Client: A tyrosine on a helix sits amid the site on my target, pyridoxamine 5'-phosphate oxidase from Cellvibrionales.

The target sequence is: MGSMSRDKREAFLAEPRIAVLALNEPDSGPLAVPVWYWYEPGGDLWFETQPESRKGRLLAVGTRVSLCVQETEAPLAYVSIEGPVIEIAEDDRELHEIPMAQRYLGEEEGLAYIENLPTTDSDWKRYIVRPERWRTMDGVI

My starting nanobody is: QLQLVESGGGLVQAGGSMRLSCAASRNVEYLFMGWHRQAPGKQRELVAKIFLKTIEYADSVKGRFTISRDNTKNTVYLQMNSLKVEDTAVYYCAAAVRIDSENYWGQGTQVTVSS

The two are predicted to dock like this:
């Protein structure tokens, strides 16, 4: 087991994995919830949620978060990032929601998924996180 | 809002079978759907879940229970075979719109397995 190179950790994070988002919560253990996310090597990471959700109420520009992704089949591995939310931005159906769903579900099923969402959840935002600290582990095998 | 109504529970002898239904007030085709159960004095636990082609079962029910979905009826089913006394619980239907959204829950249906 060892740490990943920069190129390897960025490539690992760029795959459509289920991330655990971890947030500080006053007077309790951290909130930890699964999210879909978008990441391209060299860039920032973003995820979508509603501002009024439990996680959304804990997020503001400047809030530091952690996000961990892992490989669940051998060889086991993980990548964790920590950094601030640097921007809270509008979440566009064509530019963000559809491509995100297609990243995880494929082109046809991703589009159908978004088209079949209940239309009452129009208050979604993108939370953009700058990866400042990386923790990684790569299975030797 | 999404409403979920479970039905099909009741009393059954050990070794028997029972089918639970969960009727939804909206299209279920692209929802994260599942069944949970809560035995007296225990925490609610996942039994089975379904999203698109992906199905997952709790280890304790694998091979005995089958989850399925009928999109034309907006209904999710739980077929329970080879029932055991330890399967006695209130069974709840759950649905989520997105991976990170909170569940909508039904009111639950009692399943009692007698020896």
């Amino acid at each position: 087991m060892g740490s990943m190179s920069r190129d390897k950790r960025e490539a690992f994070l760029a795959e459509p994995r289920i991330a655990v988002l971890a947030l500080n919560e006053p007077d309790s253990g951290p909130l930890a919830v699964p999210v879909w996310y978008w990441y391209e090597p060299g860039g920032d990471l973003w995820f979508e949620t509603q501002p009024e959700s439990r996680k959304g109420r804990l997020l503001a520009v400047g809030t530091r978060v952690s996000l961990c992704v892992q490989e669940t089949e051998a060889p086991l591995a993980y990548v964790s990032i920590e950094g601030p939310v640097i921007e809270i931005a509008e979440d566009d159906r064509e530019l963000h929601e559809i491509p995100m769903a297609q990243r995880y579900l494929g082109e046809e099923e991703g589009l159908a998924y978004i088209e079949n969402l209940p239309t009452t959840d129009s208050d979604w935002k993108r939370y953009i996180v700058r990866p400042e600290r990386w923790r990684t582990m790569d299975g030797v095998i | 809002q999404l409403q979920l109504v479970e039905s099909g529970g009741g009393l059954v002898q050990a070794g028997g079978s029972m089918r639970l239904s969960c009727a939804a007030s909206r299209n279920v085709e692209y929802l994260f759907m599942g069944w949970h159960r809560q035995a007296p004095g225990k925490q609610r636990e996942l039994v089975a879940k379904i999203f698109l082609k992906t199905i997952e079962y709790a280890d304790s029910v694998k091979g005995r229970f089958t989850i399925s979905r009928d999109n034309t009826k907006n209904t999710v089913y739980l077929q329970m075979n080879s029932l055991k006394v330890e399967d006695t619980a209130v069974y709840y239907c759950a649905a989520a719109v997105r991976i990170d959204s909170e569940n909508y829950w039904g009111q639950g249906t009692q399943v009692t397995v007698s020896s």

How do they meet?

Consultant: Numbering sequentially along each chain, that tyrosine is the target's Tyr113, and all three nanobody binding loops, CDR1 to CDR3, touch it. The structures, and each change's effect on binding, are computed rather than measured. Every change is to the nanobody, and each variant is built from and compared with the reference, the best design so far.

Client: What does phenylalanine in place of Tyr30 do?

Consultant: It comes out level in the prediction and is not kept. Either CDR1 ring lies against the target's Ala112, Tyr113 and Asn116, so the hydroxyl seems dispensable here.

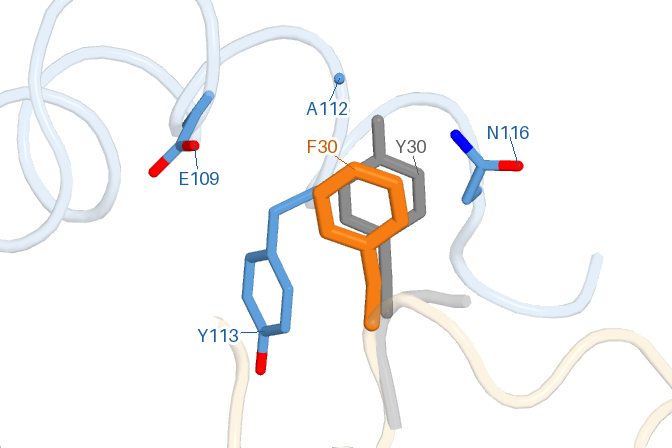
Phenylalanine (orange) in place of Tyr30 (gray), with target Glu109, Ala112, Tyr113 and Asn116 (blue). Each close-up shows one of several predicted models, with close polar atoms joined by dashes; some don't hold up in repeat predictions, and the text doesn't count them.

Client: And methionine in place of Arg26, leucine in place of Asn27, isoleucine in place of Tyr30 and threonine in place of Asp100?

Consultant: That variant comes out behind, with no reliable pose. In the reference, CDR3's Asp100 hydrogen-bonds to target Thr49 and forms a salt bridge with Lys55. Losing that charge or the ring at 30 could hurt, but the effects cannot be separated.

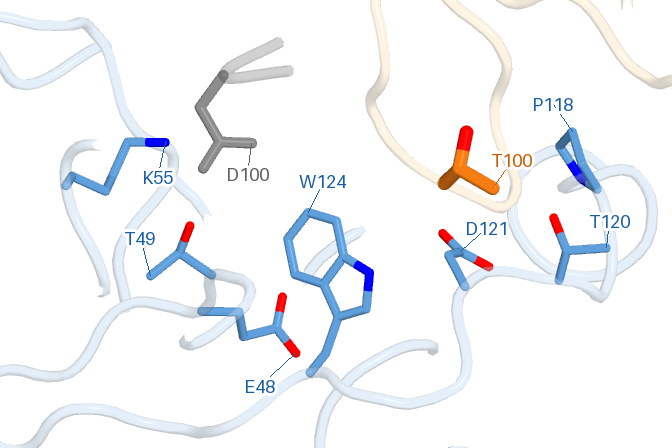
Threonine in place of Asp100, laid onto the reference pose near target Thr49, Lys55 and Trp124.

Client: What about asparagine in place of Ile99 alone?

Consultant: The prediction puts it behind and leaves its placement uncertain. Ile99 in CDR3 nestles against the target's Ile18, Pro34, Val35 and Trp36, a hydrophobic patch that probably offers a polar amide little in return for shedding water.

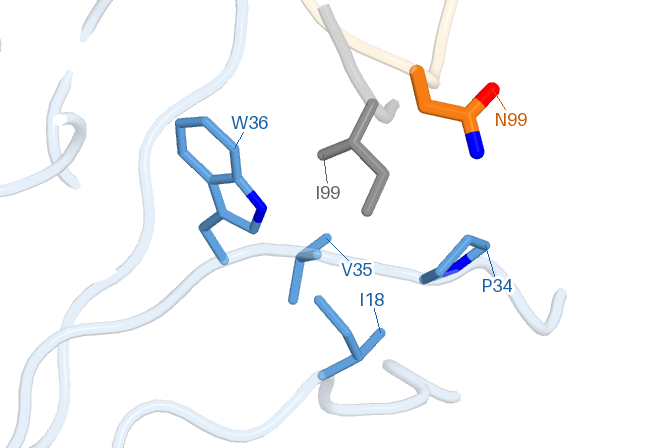
Asparagine in place of Ile99, with target Ile18, Pro34, Val35 and Trp36.

Client: Alanine in place of Asp100?

Consultant: It falls behind too, without a dependable pose. A methyl group cannot reproduce aspartate's side-chain bonds to target Thr49 and Lys55, and fills less space; either loss might matter.

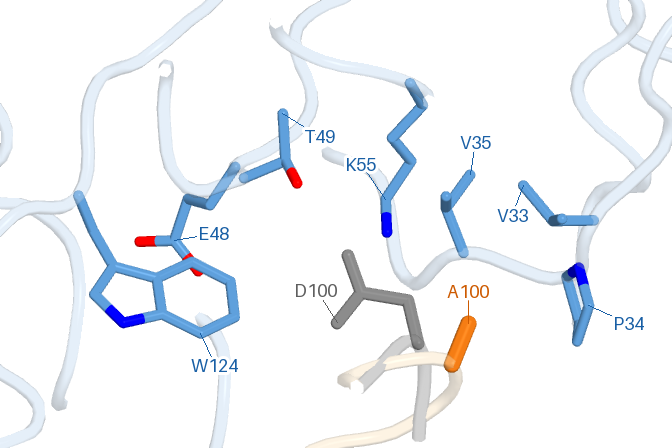
Alanine in place of Asp100, near target Thr49, Lys55 and Trp124.

Client: Take methionine in place of Phe51, asparagine in place of Lys53, methionine in place of Val97 and valine in place of Ile99.

Consultant: Together they come out behind, and the new contacts are unclear. CDR2 gives up the Phe51 ring that rests on target Leu105 and Tyr113, while the shorter valine may underfill the hydrophobic patch.

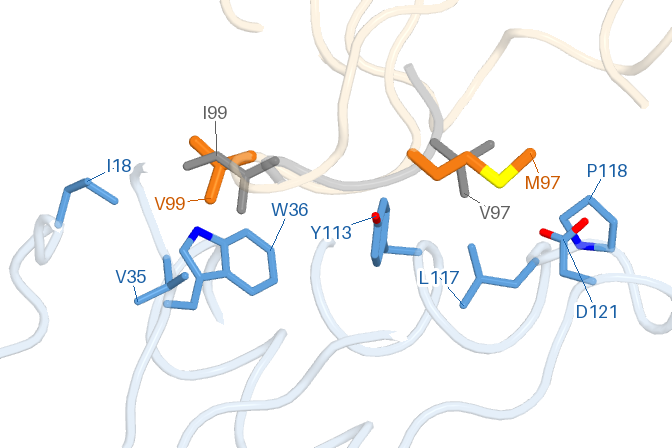
Valine in place of Ile99 and methionine in place of Val97, with target Trp36, Tyr113 and Pro118.

Client: How does histidine in place of Arg98 fare?

Consultant: About even in the prediction, so the reference stays. Arg98 in CDR3 forms salt bridges with the target's Glu97 and Asp121 and leans on Leu117 and Trp124. Histidine is shorter and mostly neutral, and with no trustworthy pose, contacts cannot explain the tie.

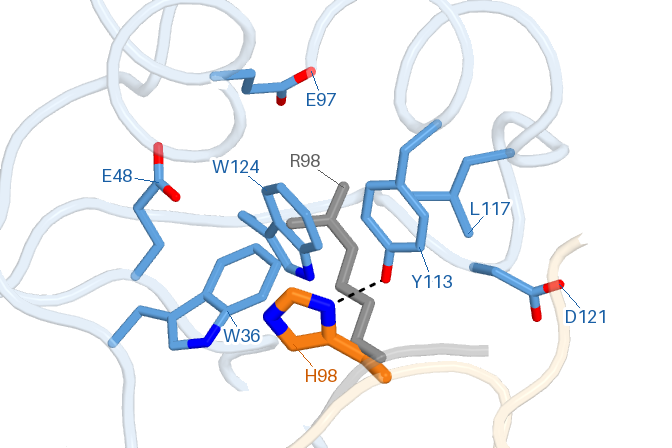
Histidine in place of Arg98, near target Glu97, Asp121 and Trp124.

Client: Tyrosine in place of Val97?

Consultant: It comes out far ahead in the prediction and becomes the reference. This CDR3 position keeps its backbone hydrogen bond to target Tyr113 and its contact with Pro118, and now reaches Leu117. The broad ring plausibly covers that nonpolar stretch of loop better. The nanobody's Arg26 also gains a hydrogen bond to the backbone of target Asn116.

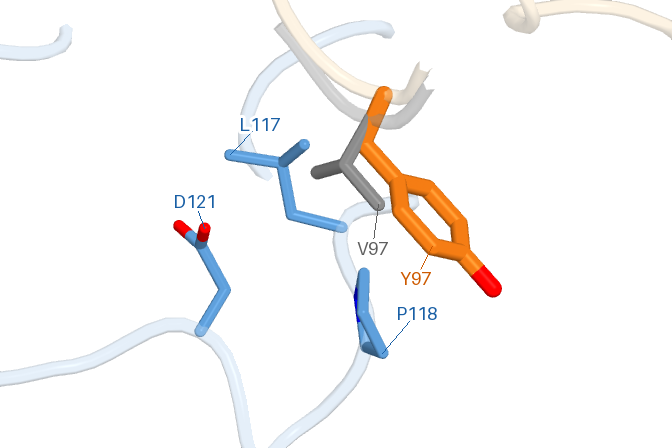
Tyrosine in place of Val97, with target Leu117, Pro118 and Asp121.

Client: And tyrosine in place of Glu29?

Consultant: The prediction is essentially unchanged, so the variant is set aside. Glu29 in CDR1 has no lasting contact, whereas tyrosine touches and hydrogen-bonds to target Glu109. However, the nanobody's Tyr30 loses the bond it makes to Glu109 in the current reference, so gain and loss may cancel.

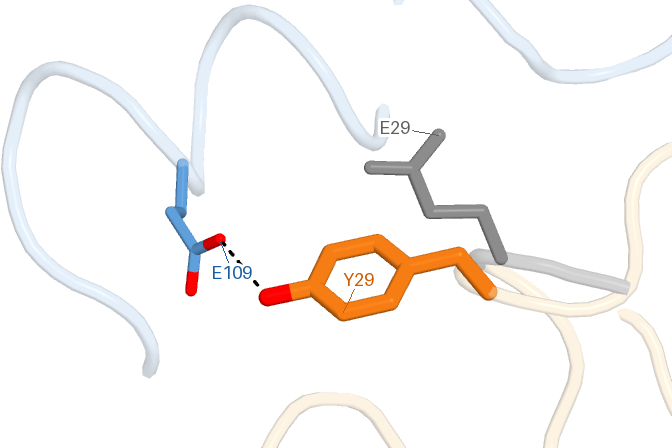
Tyrosine in place of Glu29, beside target Glu109.

Client: What of threonine in place of Phe51, asparagine in place of Tyr97, valine in place of Arg98 and glutamine in place of Glu102?

Consultant: This lands far behind, with no settled pose. It removes the rings facing target Leu105 and Pro118 along with Arg98's salt bridges, any of which could contribute. Glu102 only grazes the target to begin with.

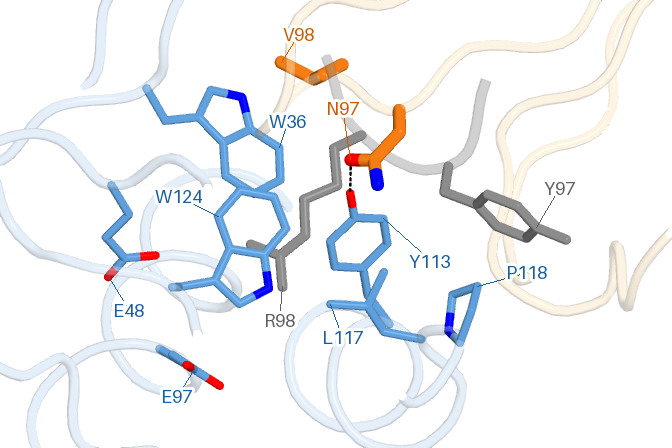
Valine in place of Arg98 and asparagine in place of Tyr97, with target Glu97, Pro118 and Trp124.

Client: Consider tyrosine in place of Glu29, phenylalanine in place of Tyr30, valine in place of Leu52 and asparagine in place of Asp100.

Consultant: The prediction puts this far ahead, and all four changes enter the reference. Tyr29 hydrogen-bonds to target Glu109, while Phe30 lies along Glu109, Ala112, Tyr113 and Asn116. Each change ties when made alone earlier; together, perhaps, they avoid hydroxyls competing for one glutamate.

Val52 only brushes target Leu105, where leucine sits snugly, and neighbouring Phe51 gains contact with target Trp36. Asn100 gives up the salt bridge and the bond to target Thr49, but keeps the backbone bond to Lys55 and meets Val35. Charge at 100 thus appears unnecessary in this setting, though no single change can take the credit.

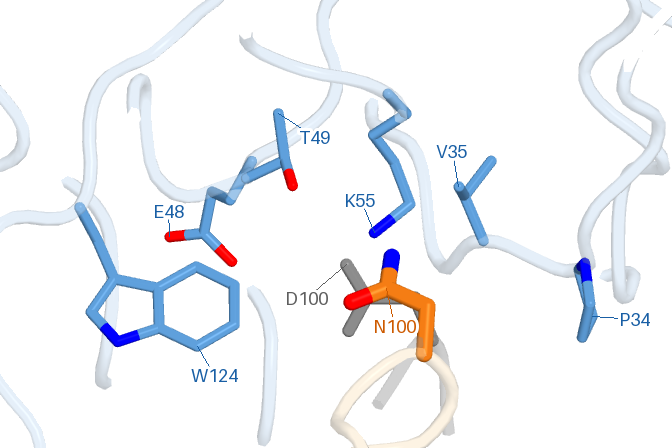
Asparagine in place of Asp100, with target Val35, Thr49 and Lys55.

Client: How about leucine in place of Phe30, leucine in place of Phe32, isoleucine in place of Tyr97 and methionine in place of Ile99?

Consultant: They come out far behind, and the nanobody cannot be placed reliably. Three rings go, including CDR1's Phe32, which touches target Trp36 and Tyr113. Aliphatic side chains may cover these surfaces poorly, though methionine could share the blame.

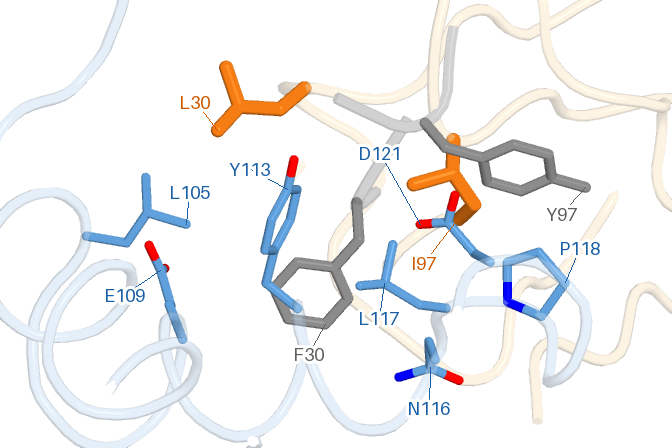
Isoleucine in place of Tyr97 and leucine in place of Phe30, near target Tyr113, Asn116 and Pro118.

Client: Leucine in place of Phe30, valine in place of Phe51, tyrosine in place of Arg98 and phenylalanine in place of Ser101?

Consultant: Far behind again, with the pose in doubt. Both original phenylalanines rest on target Tyr113, and new rings in CDR3 apparently cannot offset losing them together with arginine's charge.

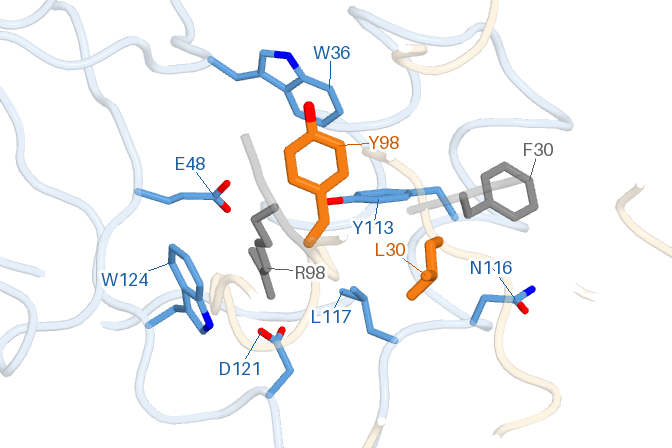
Tyrosine in place of Arg98 and leucine in place of Phe30, laid onto the reference pose near target Tyr113 and Asp121.

Client: What happens with serine in place of Arg26, phenylalanine in place of Arg98, methionine in place of Ile99 and glutamate in place of Asn100?

Consultant: The variant trails far behind in the prediction, its contacts unresolved. The arginines that bond to target Asn116, Glu97 and Asp121 are gone, and longer side chains at 99 and 100 may fit badly around target Val35.

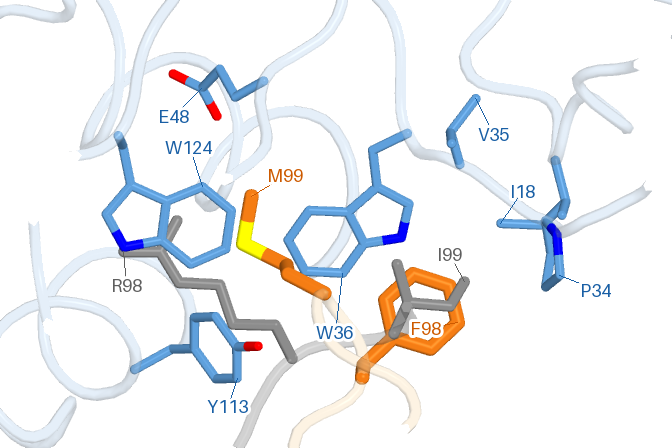
Methionine in place of Ile99 and phenylalanine in place of Arg98, with target Val35, Trp36 and Trp124.

Client: And histidine in place of Arg26, asparagine in place of Tyr97, phenylalanine in place of Arg98 and proline in place of Asn100?

Consultant: That also comes out far behind, lacking a credible pose. Proline restricts the backbone and has no amide hydrogen, which might disturb the bond to target Lys55. Losing Tyr97's ring and Arg98's charge could matter as much.

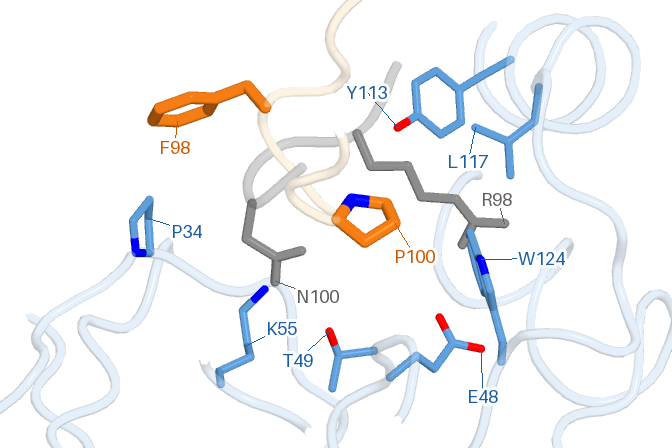
Proline in place of Asn100 and phenylalanine in place of Arg98, near target Lys55 and Trp124.

Client: Take arginine in place of Tyr29, tyrosine in place of Phe30, leucine in place of Val52 and leucine in place of Tyr97.

Consultant: The prediction places it behind. Arg29 forms a salt bridge with target Glu109, Tyr30 hydrogen-bonds there too, and Leu52 settles against target Leu105. But position 97 trades target Leu117 for charged Asp121, a poor partner for leucine, and Phe51 loses target Trp36. Those losses may outweigh the gains.

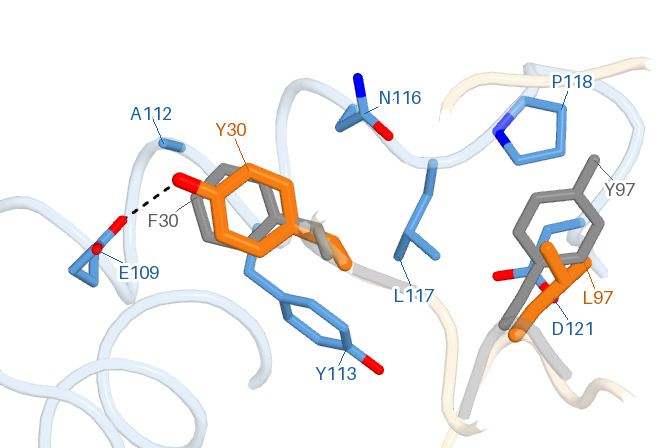
Tyrosine in place of Phe30 and leucine in place of Tyr97, with target Glu109, Leu117 and Asp121.

Client: Lysine in place of Tyr29, leucine in place of Val52, aspartate in place of Thr54 and serine in place of Asn103?

Consultant: It comes out behind. Lys29 scarcely reaches target Glu109 despite their opposite charges, so losing tyrosine's hydrogen bond and packing is a plausible cause. Leu52 makes only glancing contact, and positions 54 and 103 make nothing steady. New contacts from Arg98 to target Leu117 and Ser101 to target Trp124 seem not to compensate.

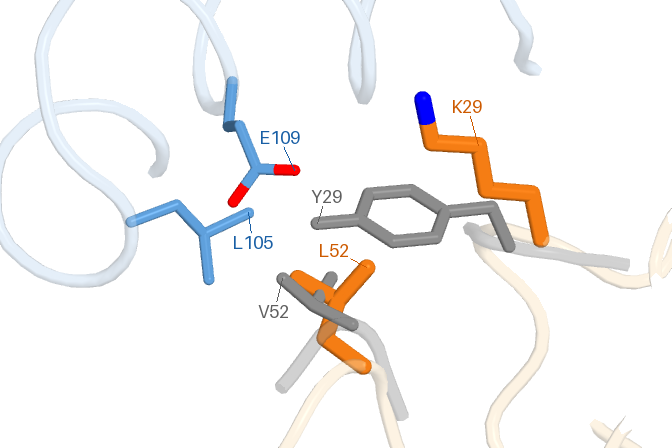
Lysine in place of Tyr29 and leucine in place of Val52, beside target Leu105 and Glu109.

Client: What about tyrosine in place of Phe30, alanine in place of Val52, aspartate in place of Glu56 and aspartate in place of Glu102?

Consultant: This falls behind in the prediction. Tyr30 lacks phenylalanine's contact with target Glu109, and Ala52 loses the light touch on target Leu105. Positions 56 and 102 have no stable contact either way, so thinner packing on the helical surface may be responsible.

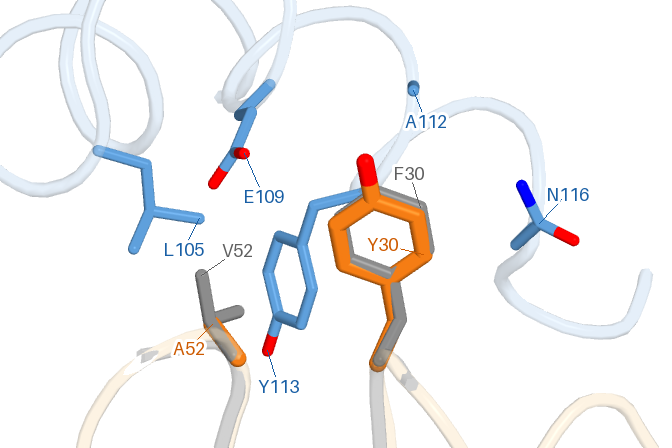
Tyrosine in place of Phe30 and alanine in place of Val52, with target Leu105, Glu109 and Tyr113.

Client: Which design is best overall?

Consultant: The current reference, carrying Tyr29, Phe30, Val52, Tyr97 and Asn100. It comes out far ahead of the start in the prediction, with a confidently modelled interface.

Its sequence is: QLQLVESGGGLVQAGGSMRLSCAASRNVYFLFMGWHRQAPGKQRELVAKIFVKTIEYADSVKGRFTISRDNTKNTVYLQMNSLKVEDTAVYYCAAAYRINSENYWGQGTQVTVSS

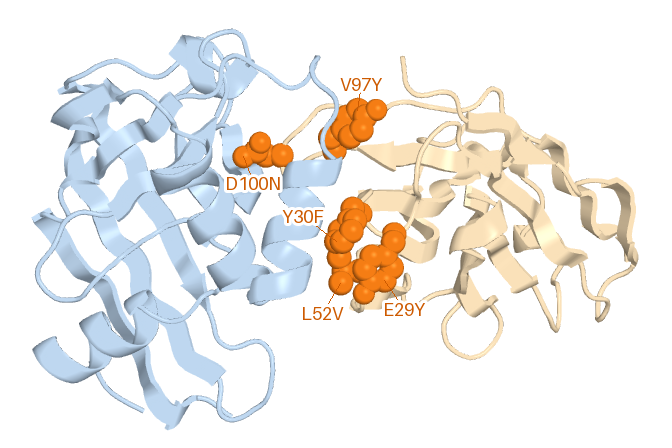
The final complex, target pale blue and nanobody pale orange, with side chains that differ from the start as orange spheres.

Client: So what does this target want from a binder?

Consultant: The predictions favor aromatic rings around the target's Tyr113, supplied by nanobody Phe30, Phe32 and Phe51, with Tyr29 bonding to target Glu109. The clearest single-change evidence is in CDR3: tyrosine at 97 to cover target Leu117 and Pro118, and hydrophobic isoleucine at 99 for the patch by target Trp36. Position 100 appears suited to asparagine or aspartate beside target Lys55. Arg26 bonds to the target's backbone and Arg98 pairs with its acidic residues, although histidine's tie leaves the need for that charge open.

The predictions disfavor polar asparagine at 99, alanine at 100, and combinations that strip rings from the interface, even when a new salt bridge comes in exchange.